# An antibody interface with a Roseburia PTS sugar transporter

The target was a PTS sugar transporter from Roseburia, or possibly one domain of it: MKQIEVLIDAPEKAKKLCHILSGHKGAFDLAKGRYIVDGKSIIGVCTMDLSNPLTLTIHEEDDTVLEEIREFVVKAR

The starting antibody Fv, with heavy (HC) and light (LC) chains each numbered sequentially, was: VH: QITLKESGPTLVKPTQTLTLTCTVSGFSLRYYNVNWIRQPPGKALEWLGVIYAPGVKYYNAAFMSRLTITKDNSKNQVVLTMNNMDPVDTATYYCARDDVVSEEDGLDYWGQGTLVTVSS VL: DIQMTQSPSSLSASVGDRVTITCKASQDISDDLAWYQQKPGKAPKLLIYDASNRYTGVPDRFSGSGYGTDFTFTISSLQPEDIATYFCQQDYSNTYTFGQGTKLEIK

This is the structural model for those sequences.
């Protein structure tokens, strides 16, 4: 399980992130405080305040997902 | 070949605004972060701020009121603007690359630095 | 702000000596600490990341250790080309902090 910070502050960024995550088997959560949505759900993601960084939780290790989402990453832990 | 190069004026008068440009090559600002660091002559390194790949910015609190970092990904340029310069701001200014996604964390590539002197 | 305190401020050693520099953080920073070497008139070079990992191409005489607040940088057998100032830096927070540096000289 890995947590990183991402910024998806435009509709096209949110759509691209969801598309990338949907291409991977593992579970992904996007969170701000106690508000959590499925990272593969564009409808869920669009309910969030996208103007600020969100926490992406990657539940299964997948080295390729980090490379594909590099353009959105602020901090990796 | 990965390079960063700082450019801008080398002499600035007190109260003037400093603008420095970091021009990068061999990597994309869409995917990598760029930091600004300065070093007064004979003194320690002082981190000024960062602009992240997606455009998020963080500043050293001591400089936050007079410091702005912007970038243009298509021009491979990161710009530092620092208002109200004072002689104590005389330093060598560096830009440096950060990659928070790879295993090898840290500021792995630095520009050569540019000395900015603030005096009458 | 996370403060980083290095010691000593300067030291002098002979070729072949084991050299140790310490860095102390004002709060727990996990292993999120890097070490840099800076030769006069040059930009710093990354030597160690995540407290203990050597960056690509760094000789194995350079090593680091520590976790939490107390960190150590070691040169196992000092070489003439190791004359430099050494800096620690935390990257635990989004706002980085450098130590004040340690100037290393050869006797």
């Amino acid at each position: 399980m890995k947590q990183i910070e991402v910024l998806i502050d435009a509709p096209e960024k949110a759509k691209k992130l969801c598309h990338i995550l949907s291409g991977h088997k593992g579970a992904f959560d996007l969170a701000k405080g106690r508000y959590i949505v499925d990272g593969k759900s564009i409808i869920g993601v669009c309910t969030m305040d996208l103007s600020n960084p969100l926490t992406l939780t990657i539940h299964e290790e997948d080295d390729t997902v980090l490379e594909e989402i590099r353009e959105f990453v602020v901090k990796a832990r | 070949q990965i390079t960063l190069k700082e450019s801008g004026p080398t002499l600035v008068k007190p109260t003037q605004t400093l603008t420095l440009t970091c021009t990068v090559s061999g990597f994309s600002l869409r995917y990598y972060n760029v930091n600004w660091i300065r070093q007064p002559p004979g003194k320690a390194l002082e981190w000024l701020g960062v602009i992240y790949a997606p455009g998020v910015k963080y500043y050293n609190a001591a400089f936050m009121s007079r410091l702005t970092i912007t970038k243009d990904n298509s021009k491979n340029q990161v710009v530092l603007t620092m208002n109200n310069m004072d002689p104590v701001d005389t330093a060598t200014y560096y830009c440096a690359r950060d990659d928070v996604v790879s295993e090898e964390d840290g500021l792995d590539y630095w520009g050569q630095g540019t000395l900015v002197t603030v005096s009458s | 702000d996370i403060q980083m305190t290095q010691s000593p401020s300067s030291l002098s050693a002979s070729v072949g000596d084991r050299v140790t520099i310490t860095c102390k953080a004002s709060q727990d920073i996990s292993d999120d600490l890097a070490w840099y070497q800076q030769k006069p008139g040059k930009a710093p070079k990354l030597l160690i990341y995540d407290a203990s990992n050597r960056y690509t191409g760094v000789p194995d005489r350079f090593s680091g250790s520590g976790y939490g607040t107390d960190f150590t940088f070691t040169i196992s057998s000092l070489q003439p080309e190791d004359i430099a100032t050494y800096f620690c830096q935390q990257d635990y927070s989004n706002t980085y902090t450098f130590g004040q540096g340690t100037k290393l000289e050869i006797k």

Every structure and binding effect described here was predicted by computation, not measured.

## CDR-H2 and its neighboring loops

The first mutant combined HC Y52L and P54V, both in CDR-H2, and predicted binding was reduced. In the starting design, which served as the template, HC Tyr52 rested against target Val74, and HC Pro54 against target Leu7, Phe72 and Val73. The mutant could not be placed reliably on the target, so its contacts were unknown. Both replacements were hydrophobic, suggesting that this nonpolar patch also required a particular shape.

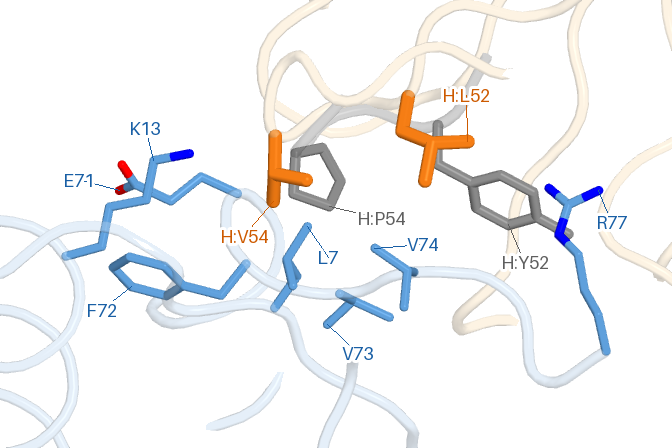
HC P54V and Y52L near target Leu7, Phe72, Val73 and Val74, with old side chains in gray, new ones in orange and target residues in blue. Here and below, any dashes link polar atoms that lie close in one sampled model; only those that persist from model to model count as bonds in the text.

Combining HC P54V and V56M with LC N94W in CDR-L3 also gave a predicted loss. HC Val56 had shared target Leu7 with HC Pro54 and also touched target Val74, while LC Asn94 only grazed target Glu5 and Lys75. Again no dependable complex emerged. The recurrence of P54V made it a suspect, although the bulkier methionine or tryptophan could have contributed.

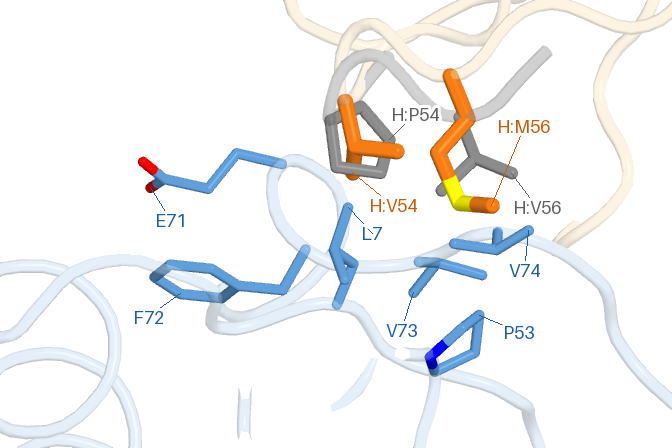
HC P54V and V56M beside target Leu7, Phe72, Val73 and Val74.

With HC R30K in CDR-H1 and HC V56L, predicted affinity was higher. HC Lys30 behaved like the arginine, forming a salt bridge with Glu71 on a target helix while lying near the like charge of target Lys16. HC Leu56 kept target Val74 but no longer packed against Leu7, and HC Pro54 gained contact with target Val74. A better seating of CDR-H2 was a plausible explanation, though neither mutation could be credited alone. This mutant became the template.

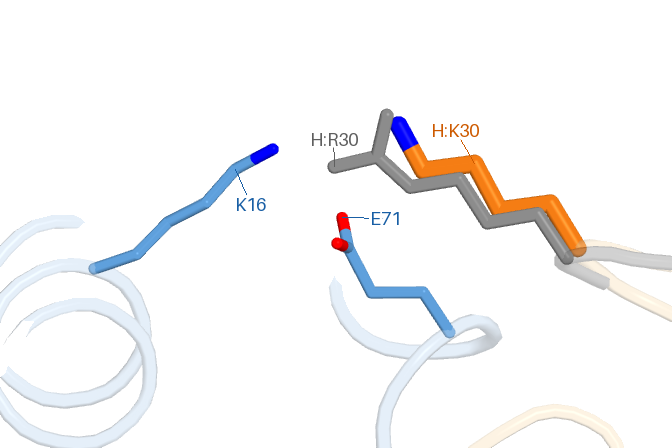
HC R30K with target Lys16 and Glu71.

The next mutant carried HC L56D, HC D99P in CDR-H3 and LC Y96S in CDR-L3, and was a much poorer predicted binder. In the template, HC Leu56 covered target Val74, HC Asp99 formed a salt bridge with target Arg70, and LC Tyr96 brushed target Lys75. The mutant's position was uncertain, but chemistry suggested several costs: a charge introduced beside a nonpolar surface, a salt bridge removed, and a proline restricting the CDR-H3 backbone.

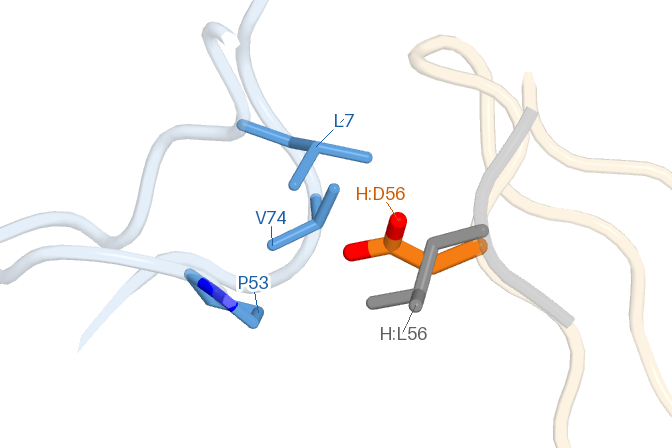
HC L56D laid onto the template's pose, near target Leu7, Pro53 and Val74.

A large predicted loss also followed HC L56M with V101D. HC Val101, in CDR-H3, had nestled against target Leu66, Arg70 and Val73, where the helix gave way to a loop. An aspartate might seem a natural partner for that arginine, but stripping water from a carboxylate among hydrophobic groups is costly. This remained an inference, since there was no trustworthy pose and the methionine replaced a leucine that had touched target Val74.

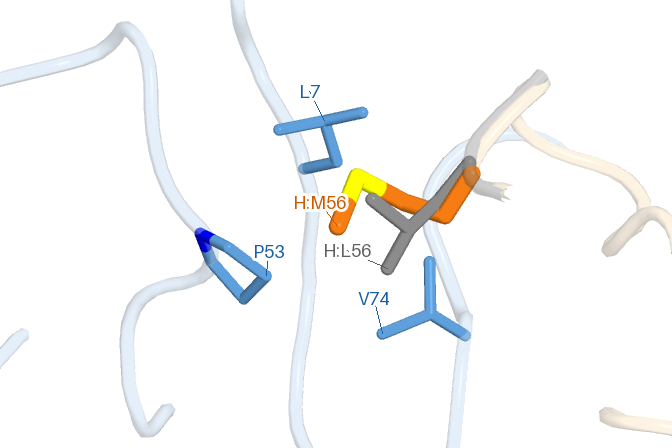
HC L56M superimposed on the template's pose, with target Leu7, Pro53 and Val74.

HC P54L together with V100I was expected to reduce affinity sharply. The template's HC Pro54 lay against target Leu7 and the stretch from Glu71 to Val74, while HC Val100 in CDR-H3 met target Val73 and Lys75. No reliable arrangement was found for the mutant. Proline is compact and constrains its own backbone, so leucine may have disturbed both fit and loop shape, but the isoleucine's part could not be separated.

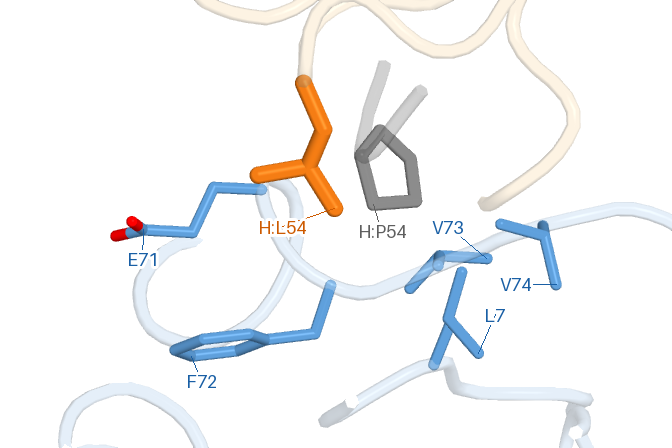
HC P54L among target Leu7, Glu71, Phe72, Val73 and Val74.

## The rim near target Lys75 and Lys2

After LC S93T and Y96R, both in CDR-L3, predicted binding was essentially unchanged. LC Thr93 skimmed target Lys75 as the serine had. LC Arg96 replaced the tyrosine's light touch with a positive charge near that lysine, while LC Asp91 gained a salt bridge to it. Repulsion and attraction may have roughly cancelled, and the template was kept.

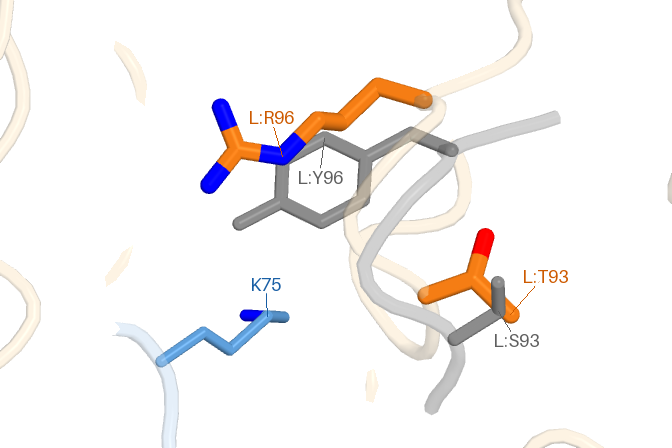
LC S93T and Y96R around target Lys75.

HC S28D in CDR-H1, with HC D98E and E103D in CDR-H3, left predicted affinity about the same. None of the original residues held a steady contact with the target, and of the new ones only HC Asp103 reached it, grazing Lys2 on a target strand. HC Pro54 lost its packing against target Glu71 at no evident net cost. These peripheral positions appeared tolerant, and the mutations were not carried forward.

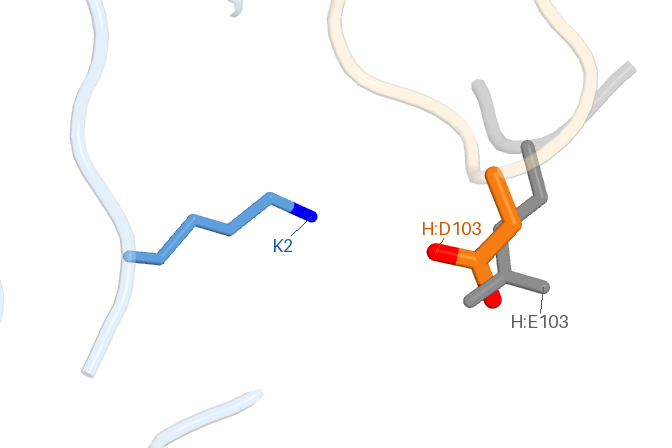
HC E103D and target Lys2.

## The heavy chain along target Arg70 to Lys75

For HC Y32W in CDR-H1 paired with HC P54N, predicted affinity was far lower. HC Tyr32 had both leaned on and hydrogen-bonded to target Arg70. Tryptophan is larger and lacks the hydroxyl, while asparagine put a polar amide where proline had faced target Leu7, Phe72, Val73 and Val74. Either could have been harmful, and the modelled complex was too uncertain to distinguish them.

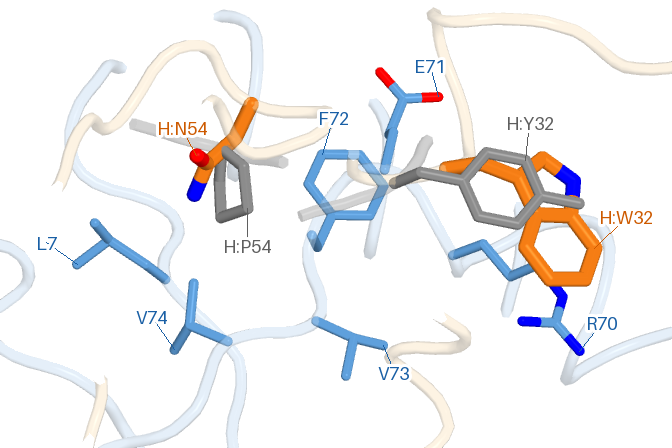
HC P54N and Y32W with target Leu7 and Arg70 through Val74.

Mutating adjacent CDR-H1 residues, HC Y32I and N33L, greatly reduced predicted binding. Isoleucine could offer target Arg70 neither the tyrosine's ring nor its hydroxyl. HC Asn33 had made only glancing contact with target Val74, so any effect of the leucine might have come through the antibody's own loop packing. Without a credible pose, both ideas stayed tentative.

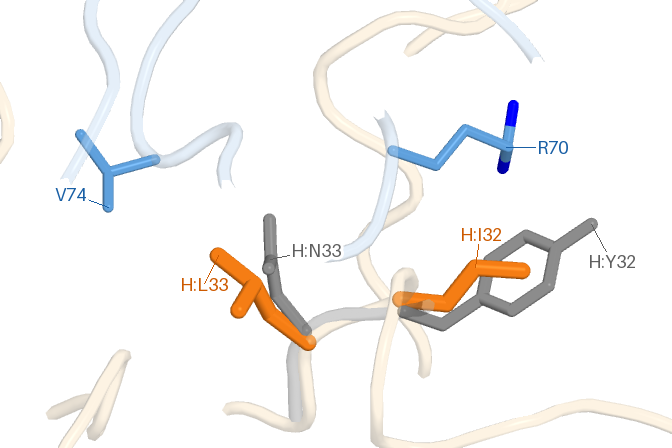
HC Y32I and N33L laid onto the template's pose, beside target Arg70 and Val74.

The mutant with HC Y52H, V100L and E103D showed a large predicted gain. HC His52 retained the tyrosine's contact with target Val74 and added a hydrogen bond to the backbone of target Lys75. HC Leu100, longer than valine, reached target Val74 as well as Val73 and Lys75, whereas HC Asp103 had no steady contact. Elsewhere, HC Tyr58 and LC Asn94 settled against target Ala76, the asparagine also bonding to its backbone, although HC Pro54 lost its packing with target Val73.

A fuller grip on the target's terminal loop probably explained the result. E103D had already appeared in a neutral mutant, which pointed toward the other mutations without separating them. All three entered the template.

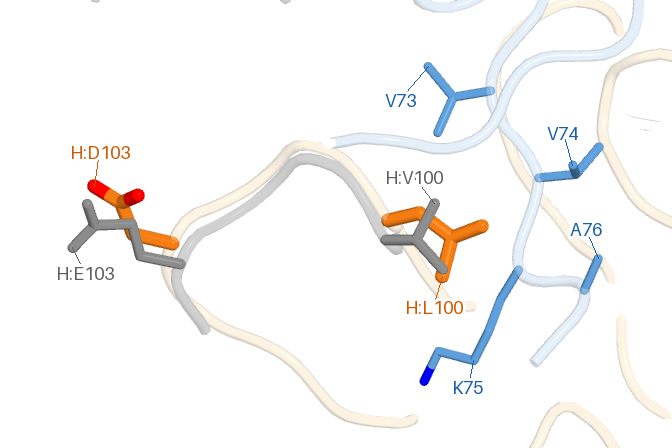
HC V100L and E103D with target Val73, Val74, Lys75 and Ala76.

## Both chains around the target's helix and terminal loop

HC A53S in CDR-H2 with LC Y92D in CDR-L3 made a poorer predicted binder. Where the alanine had only brushed target Arg70 and Glu71, HC Ser53 hydrogen-bonded to the backbone of target Arg70 and Val73, and HC Tyr58 gained a bond to the backbone of target Ala76. However, LC Tyr92 had lain against target Arg77 and bonded to it through its own backbone, and LC Asp92 scarcely reached target Lys75 or Arg77. Target Arg77 also lost its salt bridge with LC Asp32 and a hydrogen bond from LC Asn94 to its backbone. Loosening that arginine apparently outweighed the new bonds.

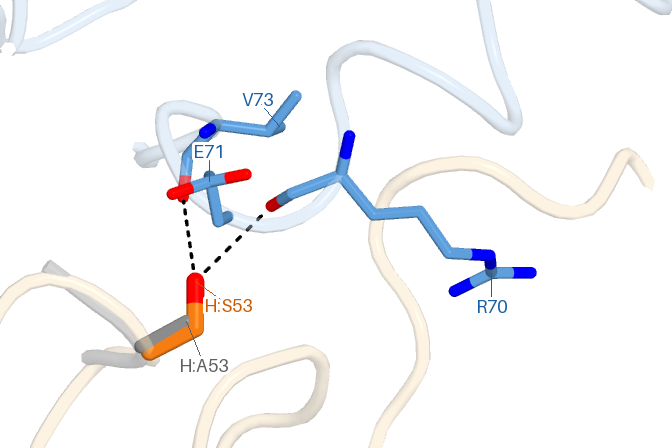
HC A53S near target Arg70, Glu71 and Val73.

HC Y32N plus LC Y92R was likewise expected to reduce affinity. HC Asn32 barely met target Arg70, and LC Arg92 only grazed target Lys75 and Arg77, giving up the tyrosine's packing and backbone hydrogen bond. New packing between LC Tyr96 and target Lys75 did not make up the difference. Each mutation removed an aromatic ring from beside a target arginine, suggesting that broad, flat side chains suited these sites.

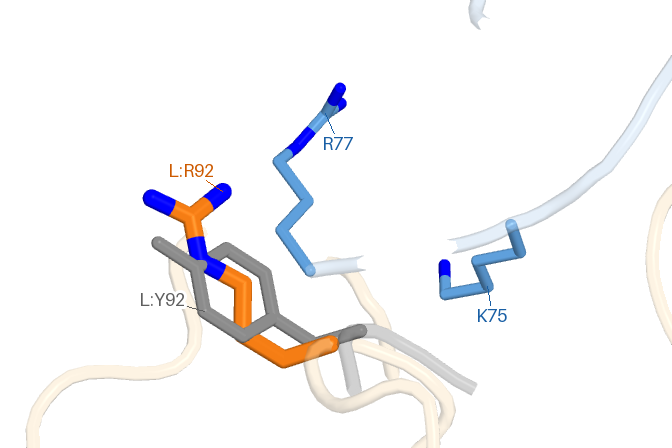
LC Y92R beside target Lys75 and Arg77.

When HC P54V was paired with LC N94F, the predicted loss was large. In this template LC Asn94 ran along target Lys75, Ala76 and Arg77, hydrogen-bonding to the backbone of Ala76 and Arg77, which a phenylalanine side chain cannot do. HC Pro54 had still been seated against target Leu7, Phe72 and Val74. The mutant had no well-defined pose, and disruption at either site could have been responsible.

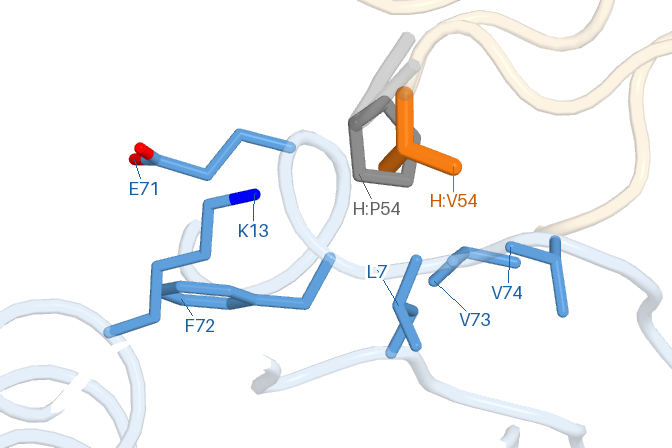
HC P54V with target Leu7, Lys13 and Glu71 through Val74.

LC N94F was then combined with HC K30Y, and predicted affinity was again much lower. This time the contacts could be read. LC Phe94 still lay along target Lys75, Ala76 and Arg77, but the hydrogen bonds were gone, including the main-chain pairing with Arg77. HC Tyr30 hardly touched target Glu71, with which the lysine had formed a salt bridge. Aromatic bulk seemed a poor substitute for these polar interactions, though the cost could not be divided between them.

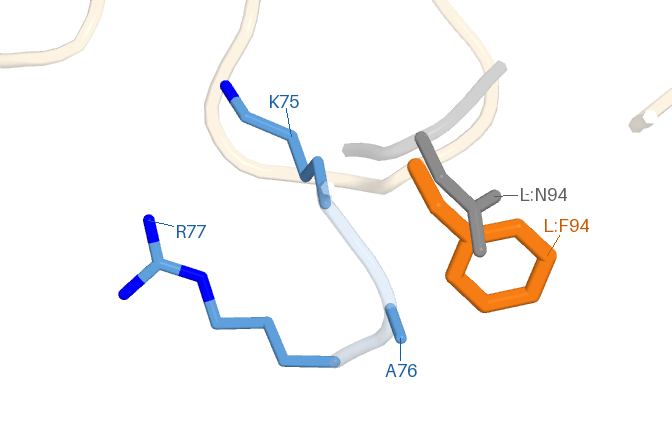
LC N94F alongside target Lys75, Ala76 and Arg77.

With HC S28K and the reversion HC H52Y, predicted binding was improved. HC Tyr52 kept the histidine's contact with target Val74 and its bond to the Lys75 backbone, and also packed against Lys75. LC Asn94 shifted a hydrogen bond from the backbone of target Ala76 to that of Lys75, and both it and HC Tyr58 stopped packing against Ala76. HC Lys28, like the serine, made no steady contact, so the contacts did not explain any part it played. Histidine at HC position 52 was evidently not essential, and both mutations were kept.

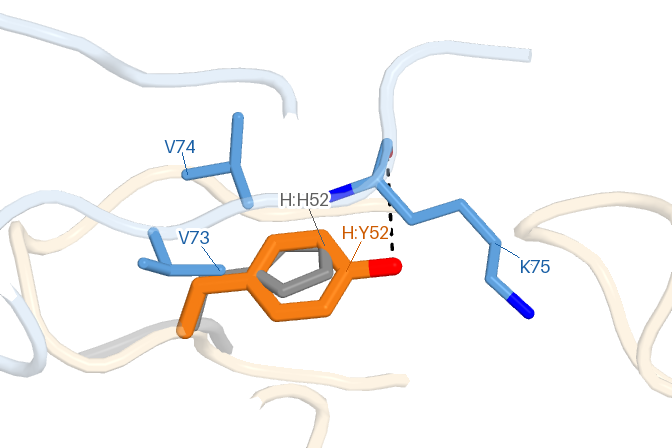
HC H52Y with target Val73, Val74 and Lys75.

## The interface as a whole

That last mutant was the best design overall and a far better predicted binder than the start. It carried HC S28K, R30K, V56L, V100L and E103D, with an unchanged LC: VH: QITLKESGPTLVKPTQTLTLTCTVSGFKLKYYNVNWIRQPPGKALEWLGVIYAPGLKYYNAAFMSRLTITKDNSKNQVVLTMNNMDPVDTATYYCARDDLVSDEDGLDYWGQGTLVTVSS VL: DIQMTQSPSSLSASVGDRVTITCKASQDISDDLAWYQQKPGKAPKLLIYDASNRYTGVPDRFSGSGYGTDFTFTISSLQPEDIATYFCQQDYSNTYTFGQGTKLEIK

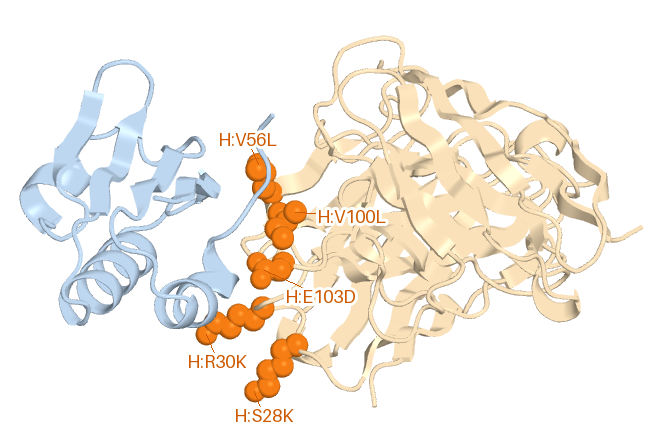
The final complex, with the target in pale blue, the binder in pale orange and side chains that differ from the start as orange spheres.

The predictions favored a closely fitted nonpolar center. HC Pro54 and Leu56 covered target Leu7 and Val74, with the proline also meeting target Phe72 and bonding through its backbone to target Lys13. HC Leu100 spanned target Val73 to Lys75, and HC Val101 met target Leu66, Arg70 and Val73. At HC position 52, the favored side chain was a ring able to rest on target Val74 and hydrogen-bond to the Lys75 backbone.

Around that center, they favored complementary charges: HC Lys30 for target Glu71, HC Asp99 for target Arg70 and LC Asp32 for target Arg77. Tyrosines lay against the same target residues, HC Tyr31 and Tyr32 at the helix and LC Tyr92 at Arg77, while the small amide of LC Asn94 bonded to the backbone of the target's terminal loop.

The predictions disfavored mutants that replaced HC Pro54 or Asp99, put aspartate at HC position 56 or 101, removed HC Tyr32 or LC Tyr92, or placed aromatic rings at HC position 30 or LC position 94. Because every mutation came with others, these preferences were inferences, with the most repeated support for keeping proline at HC position 54.